# Mutations in a nanobody against a bacterial RNase H type-1 domain-containing protein

The target was a bacterial RNase H type-1 domain-containing protein, with the sequence: MVEDITPPKRIVLIFDGGSRGNPGPAYGSYRLELPDLPPMDRSIEFEEPLTNNQAEYRTLLAALETLVELLEQRGTPTHGTILEIQTDSELVARQLSGVYKVRNPKLQPLYDRVRALLARFDHWEVHWQPREVIYQYFGH

The starting nanobody, numbered sequentially rather than by an antibody scheme, was: QLQLVESGGGLVQAGGSMRLSCAASGTVDDLDMGWHRQAPGKQRELVAKIFLEFPYYDDSVKGRFTISRDNTKNTVYLQMNSLKVEDTAVYYCAAYNPNRNGKRYWGQGTQVTVSS

Structure prediction before any mutation:
Amino acid sequence: MVEDITPPKRIVLIFDGGSRGNPGPAYGSYRLELPDLPPMDRSIEFEEPLTNNQAEYRTLLAALETLVELLEQRGTPTHGTILEIQTDSELVARQLSGVYKVRNPKLQPLYDRVRALLARFDHWEVHWQPREVIYQYFGH
Amino acid sequence: QLQLVESGGGLVQAGGSMRLSCAASGTVDDLDMGWHRQAPGKQRELVAKIFLEFPYYDDSVKGRFTISRDNTKNTVYLQMNSLKVEDTAVYYCAAYNPNRNGKRYWGQGTQVTVSS
């Protein structure tokens, strides 16, 4: 049997989270770019105070939950795609890539949930981007 | 369309304890779950919430109230200790999904009355 060899489709997830006062009023934004859909942008306001890093992880978690739900609704498998994650958070990028250990107990359960969702994808990458790149999507 | 049903309210003497329960009709594992209250003539206010294993408490209840969840039963609890007359209110269970533009699901409320 000869299978059609098609390049993996690339899904781009861009996110940014933050707070005023660290901890303080917290927010997040994310964008999902799937090959056959218009980009999907979402904004989040969190009810409780969060640190900047908590807001980053909570925003990424929200984006991943939306992505998985969207793929399930469309009957699209997570295998055969490449998930590219873009962030201006050096901490999140280095923790996800394994360069930094997660030692903060207030981040560990968030990190674990993110990794559990990422494990559904055969291939994923995290890329740090300068703030200017992320700012053009969300204005923050 | 998630449904939330509160139980456990009633009359209690000041200094007493009471536990509220909130049963959800579906999975709530990754939702912010919480309790709000509305005293007569007041606006509804957040009392406590929990996301994953992370609780948050309004300052007025810190040290007296404990929020917890049992995801196997899709249920959230509010243990209220050292109750004060000021805690008298209708208590509402809430589920919050930040991905849905801050959409909240509300229960019908349960009355808590603290007598002196």
């Amino acid at each position: 049997m000869v299978e059609d060899i098609t390049p993996p489709k690339r899904i781009v997830l861009i996110f940014d989270g933050g707070s005023r006062g660290n901890p303080g009023p917290a927010y997040g934004s994310y964008r999902l770019e799937l090959p056959d859909l218009p980009p999907m942008d979402r904004s989040i306001e969190f009810e409780e105070p969060l640190t900047n890093n908590q807001a980053e992880y909570r925003t990424l978690l929200a984006a991943l939950e939306t992505l998985v739900e969207l793929l399930e609704q469309r009957g699209t498998p997570t295998h055969g795609t490449i998930l590219e994650i873009q962030t201006d958070s050096e901490l999140v990028a280095r923790q996800l890539s394994g360069v930094y250990k997660v030692r903060n107990p207030k981040l560990q359960p968030l990190y674990d949930r993110v990794r559990a969702l990422l494990a559904r994808f055969d291939h994923w990458e995290v890329h740090w981007q300068p703030r200017e790149v992320i700012y053009q999507y969300f204005g923050h | 369309q998630l449904q939330l049903v509160e139980s456990g309210g009633g009359l209690v003497q000041a200094g007493g304890s009471m536990r509220l329960s909130c049963a959800a009709s579906g999975t709530v594992d990754d939702l912010d779950m919480g309790w709000h209250r509305q005293a007569p003539g007041k606006q509804r206010e957040l009392v406590a919430k929990i996301f994953l294993e992370f609780p948050y408490y309004d300052d007025s209840v810190k040290g007296r109230f404990t929020i917890s969840r049992d995801n196997t039963k899709n249920t959230v609890y509010l243990q209220m200790n050292s109750l004060k007359v000021e805690d008298t209110a209708v208590y509402y269970c809430a589920a919050y999904n930040p991905n849905r533009n801050g959409k909240r699901y509300w229960g019908q409320g349960t009355q808590v009355t603290v007598s002196s």

All structures and binding outcomes described here were computed predictions, not experimental measurements.

## Serine in place of Pro98 and aspartate in place of Asn99

This pair of CDR3 mutations was predicted to be beneficial, and the design became the incumbent, the best so far and the basis for further mutation. Pro98 had rested against the target's Ile44, whereas serine lay against Phe46. Asn99 had hydrogen-bonded to target Tyr30, Thr66 and the Ala62 backbone; aspartate kept the Tyr30 bond and added a salt bridge to Arg42. The binder's Arg100 also switched salt-bridge partners, from target Glu69 to Glu45. The new charge pairing may have helped, but this design did not separate the two mutations.

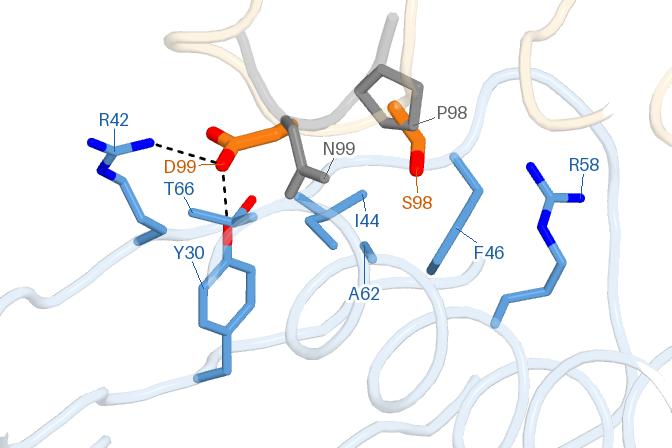
Serine in place of Pro98 and aspartate in place of Asn99, with old side chains gray, new ones orange and target residues, including Tyr30, Arg42, Ile44 and Phe46, blue. These views use one predicted model apiece and draw its polar contacts as dashes; some don't hold up in repeat predictions, and the text doesn't count them.

## Threonine in place of Ser98 and tyrosine in place of Asp99

With these CDR3 mutations, the modelled interaction got weaker. Threonine only grazed target Ile44, where serine had lain against Phe46. Tyrosine leaned on target Glu65, giving up the aspartate's bonds to Tyr30 and Arg42, and binder Arg100 lost its bridge to Glu45. The added bulk apparently did not repay the lost polar contacts.

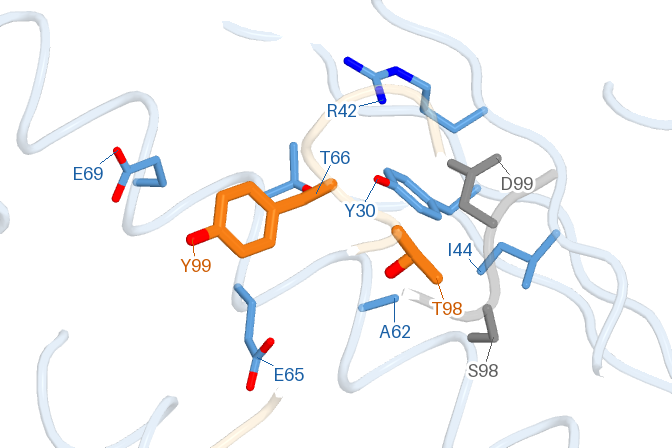
Threonine in place of Ser98 and tyrosine in place of Asp99, with target Tyr30, Arg42, Ile44 and Glu65, the old binder overlaid on the new pose.

## Glycine in place of Asp32

This CDR1 mutation was predicted to be strongly deleterious. Asp32 had formed a salt bridge with target Arg58, despite lying near the like-charged Glu48. With glycine, the nanobody could not be placed on the target with confidence. The bridge probably outweighed the repulsion, although glycine may also have loosened the loop.

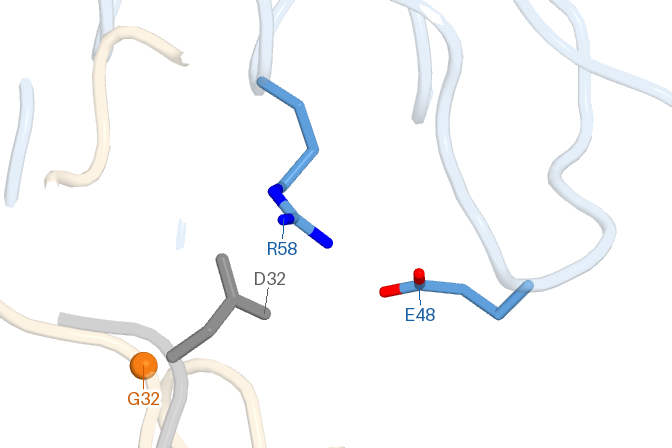
Glycine in place of Asp32, overlaid on the earlier pose beside target Glu48 and Arg58.

## Histidine in place of Asp30

The design carrying this CDR1 mutation was predicted to bind more tightly and became the incumbent. Asp30 had formed a salt bridge with target Arg113 while pressing against the negatively charged Glu65. Histidine kept only the contact with Glu65. Removing the repulsion between two acids seems to have been worth more than the bridge.

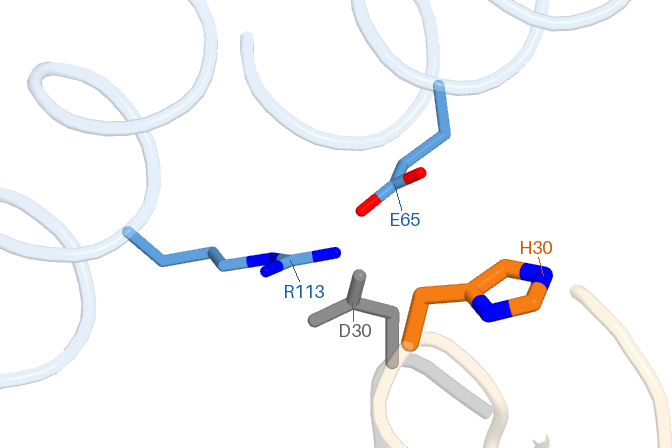
Histidine in place of Asp30, with target Glu65 and Arg113.

## Tryptophan in place of Asp99

The modelled interaction became much weaker after this CDR3 mutation. Tryptophan settled against target Ile44 and Ala62, abandoning the hydrogen bond to Tyr30 and the salt bridge to Arg42. In the binder's CDR2, Phe51 and Leu52 lost contact with target Leu110 and Pro109, respectively, suggesting that the large ring disturbed the fit beyond its own loop.

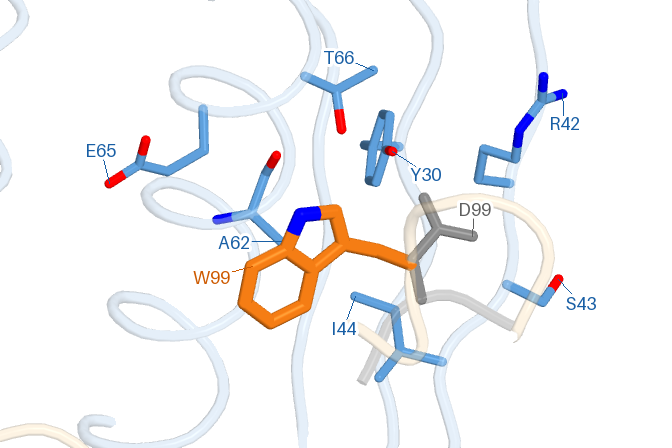
Tryptophan in place of Asp99, with target Tyr30, Arg42, Ile44 and Ala62.

## Leucine in place of Asp99 and phenylalanine in place of Arg104

Together, these CDR3 mutations were predicted to be highly deleterious. Leucine traded the polar bonds to target Tyr30 and Arg42 for packing against Leu61, Ala62 and Glu65, while the binder's His30 and Ser98 lost their packing contacts. Binder residue 104 merely brushed target Glu47 before and after. The contacts therefore pointed toward position 99, without proving it responsible.

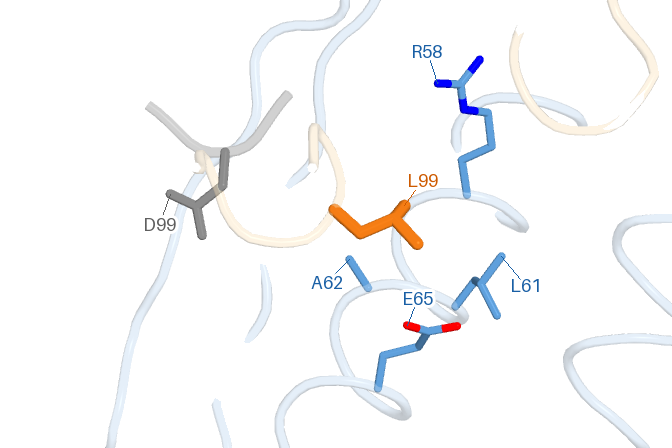
Leucine in place of Asp99, with target Leu61, Ala62 and Glu65, the old binder overlaid on the new pose.

## Leucine in place of Glu53

Much weaker binding was predicted for this CDR2 mutation. Both side chains lay against target Pro109, so the local contacts did not explain the result. Elsewhere, the binder's Leu46 and Phe51 parted from target Glu47 and Leu110, respectively, and its Arg100 lost a backbone hydrogen bond with target Ser43.

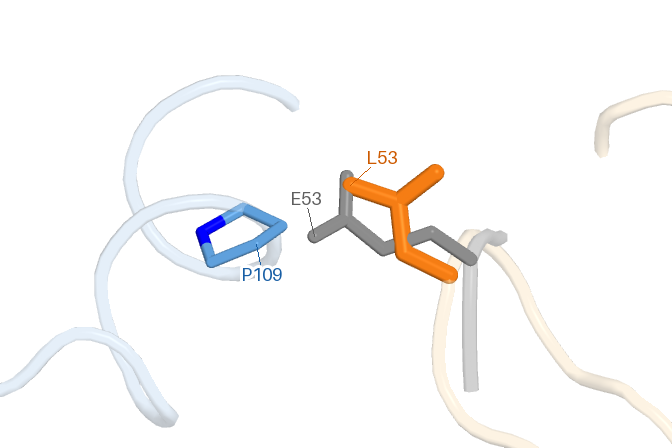
Leucine in place of Glu53, beside target Pro109.

## Phenylalanine in place of Asp32 and tryptophan in place of Phe54

This design, mutated in CDR1 and CDR2, was predicted to bind far more weakly. No reliable binding geometry emerged. In the incumbent, Asp32 paired with target Arg58, and Phe54 nestled against target Lys106, Pro109 and Leu110. The lost charge, crowding by the larger side chains, or both could have been responsible.

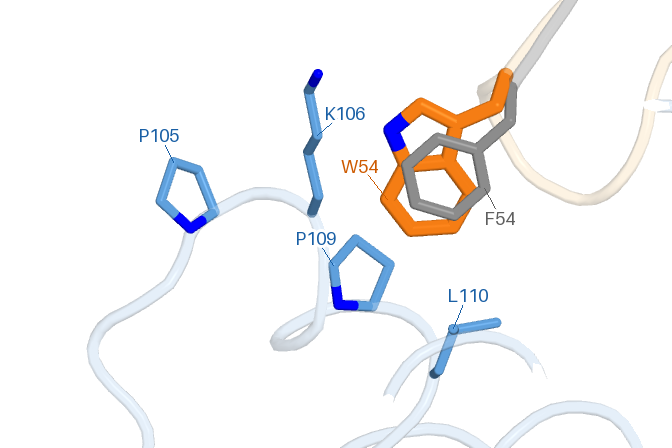
Tryptophan in place of Phe54, overlaid on the earlier pose with target Lys106, Pro109 and Leu110.

## Asparagine in place of Lys49

This CDR2 mutation greatly weakened the modelled interaction and left the binder's position uncertain. Lys49 had formed salt bridges with both Glu47 and Glu48 in a target loop. A shorter, neutral asparagine presumably could not serve this acidic pair, even though it removed a positive charge near target Arg58.

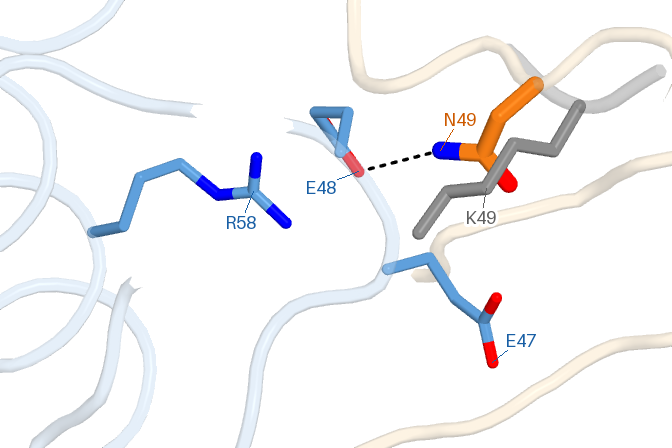
Asparagine in place of Lys49, with target Glu47, Glu48 and Arg58.

## Tryptophan in place of Phe51

Enlarging this CDR2 ring was predicted to be severely deleterious. Phe51 had fitted against the target's helical residues Arg58, Leu61 and Leu110, whereas the tryptophan design could not be positioned reliably. The site may have had room for a single ring but not for a fused pair.

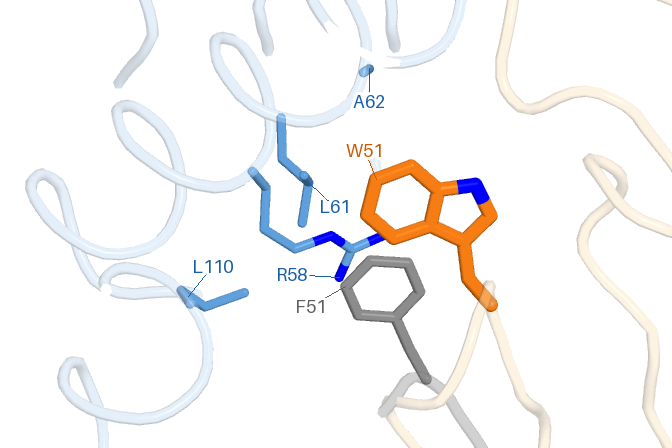
Tryptophan in place of Phe51, with target Arg58, Leu61 and Leu110.

## Lysine in place of Ser98

Predicted binding fell sharply with this CDR3 mutation. Serine had sat against target Phe46, and lysine yielded no dependable complex. A long, charged side chain was probably hard to accommodate against that nonpolar surface.

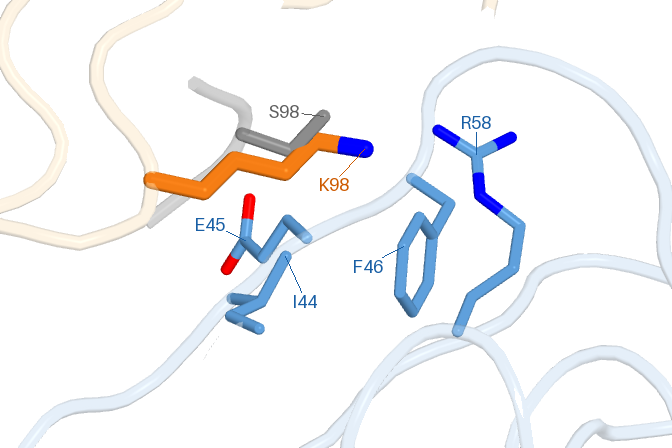
Lysine in place of Ser98, with target Ile44, Phe46 and Arg58.

## Lysine in place of Glu53 and arginine in place of Phe54

With these two CDR2 mutations, the modelled interaction got much weaker. The binder also sat differently on the target. Both original residues had touched target Pro109; now Lys53 made a backbone hydrogen bond with target Glu69, and Arg54 bonded to Thr66 and formed a salt bridge with Glu69. These polar contacts seemingly could not replace the original nonpolar packing.

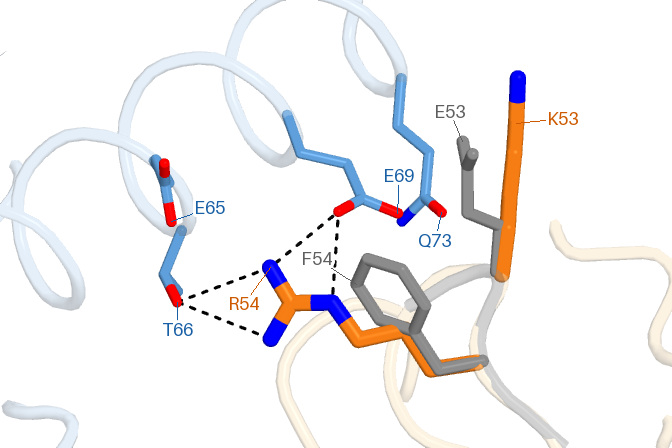
Lysine in place of Glu53 and arginine in place of Phe54, with target Thr66 and Glu69, the old binder overlaid on the new pose.

## Tyrosine in place of Gly102

This CDR3 design was predicted to bind more weakly. Gly102 had made no consistent contact with the target, and tyrosine only skimmed its Glu69, while binder Phe51 lost contact with target Leu110. Glycine may have permitted a loop shape that tyrosine hindered.

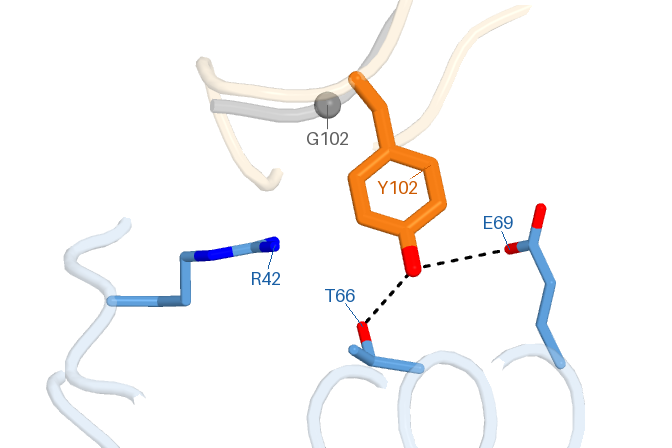
Tyrosine in place of Gly102, with target Arg42, Thr66 and Glu69.

## Proline in place of Ser98

Restoring the original CDR3 residue made the modelled interaction stronger, and this design became the incumbent. Serine had contacted target Phe46 alone, whereas proline now reached both Ile44 and Phe46. Its nonpolar ring probably suited that patch and may have stiffened the loop. By inference, the first design's gain had come from Asp99 rather than Ser98.

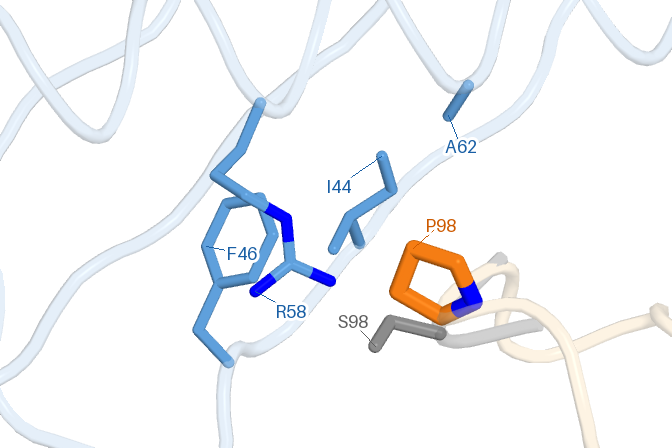
Proline in place of Ser98, with target Ile44 and Phe46.

## Serine in place of Asp32 and leucine in place of Asp99

These mutations in CDR1 and CDR3 were predicted to be strongly deleterious, and no trustworthy arrangement of the complex was found. They removed the groups that had formed a salt bridge with target Arg58 and a hydrogen bond with target Tyr30. The outcome agreed with earlier losses at both positions, though their shares could not be separated.

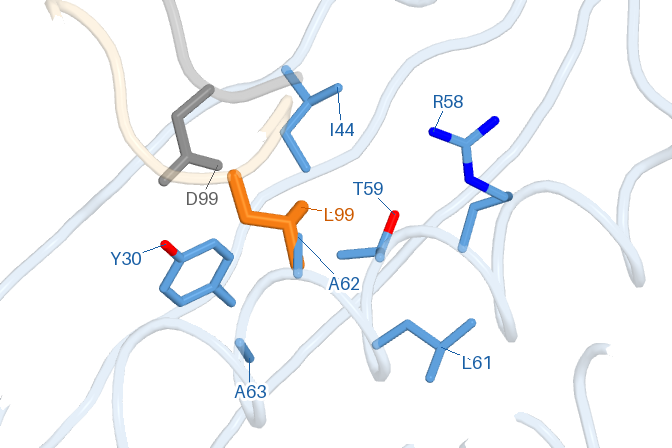
Leucine in place of Asp99, overlaid on the earlier pose with target Tyr30, Ile44, Arg58 and Ala62.

## Alanine in place of Tyr56

Shortening this CDR2 side chain made the modelled interaction far weaker. Tyr56 had lain across target Glu48 and Pro49, and without its ring the binder's placement became uncertain. A methyl group was probably too small to cover that part of the target loop.

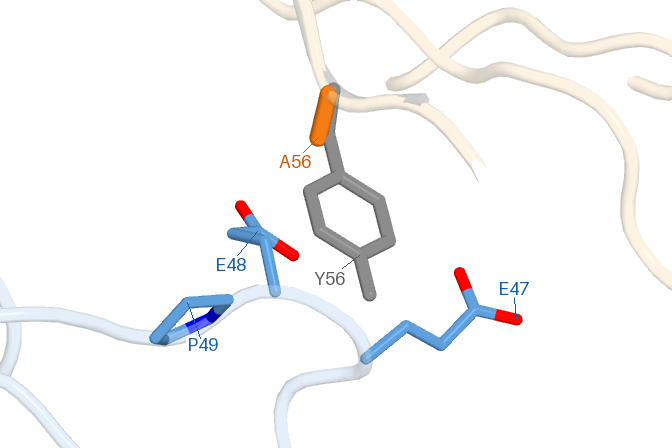
Alanine in place of Tyr56, overlaid on the earlier pose with target Glu47, Glu48 and Pro49.

## The final design: histidine in place of Asp30 and aspartate in place of Asn99

The best design, obtained when Pro98 was restored, retained just these two mutations and was predicted to bind far more tightly than the starting nanobody. Its sequence was: QLQLVESGGGLVQAGGSMRLSCAASGTVDHLDMGWHRQAPGKQRELVAKIFLEFPYYDDSVKGRFTISRDNTKNTVYLQMNSLKVEDTAVYYCAAYNPDRNGKRYWGQGTQVTVSS

Its interface was modelled with confidence. Binder Asp99 still hydrogen-bonded to target Tyr30 and touched Arg42, but no longer formed the salt bridge, so that bridge alone was unlikely to explain its value.

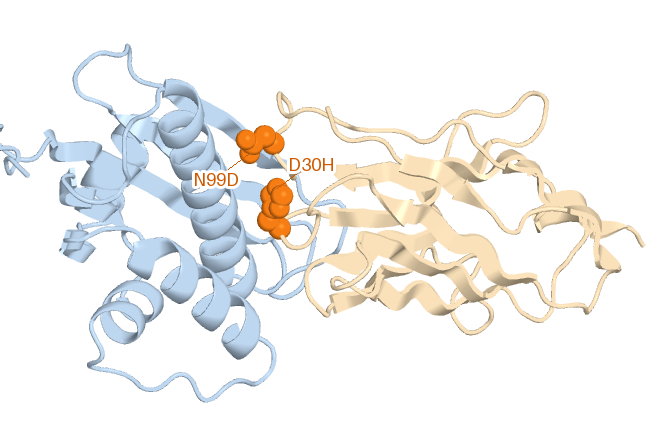
The whole final complex, with the target pale blue, the binder pale orange and the side chains that differ from the start as orange spheres.

## What the predictions favored

The predictions favored matched charges: an acid at binder position 32 for target Arg58, lysine at 49 for target Glu47 and Glu48, and histidine rather than aspartate at 30, beside target Glu65. At binder position 99, they favored a compact acid able to hydrogen-bond to target Tyr30 near Arg42.

They also favored rings of the appropriate size: binder Phe51 against target Arg58, Leu61 and Leu110, Tyr56 against Glu48 and Pro49, and Pro98 against Ile44 and Phe46. The binder's Phe54 appeared worth keeping, although it was never mutated alone, and Glu53 and Gly102 were preferred for less evident reasons. Its Tyr96 and Arg100 bonded to target Glu47 and Glu45, respectively, but went untested.

The binder changes predicted to be worth avoiding were removing the charge at 32 or 49, placing leucine or an aromatic residue at 99, enlarging Phe51 or Gly102, trimming Tyr56, placing leucine at 53, and introducing positive charge at 98 or at 53 and 54 together.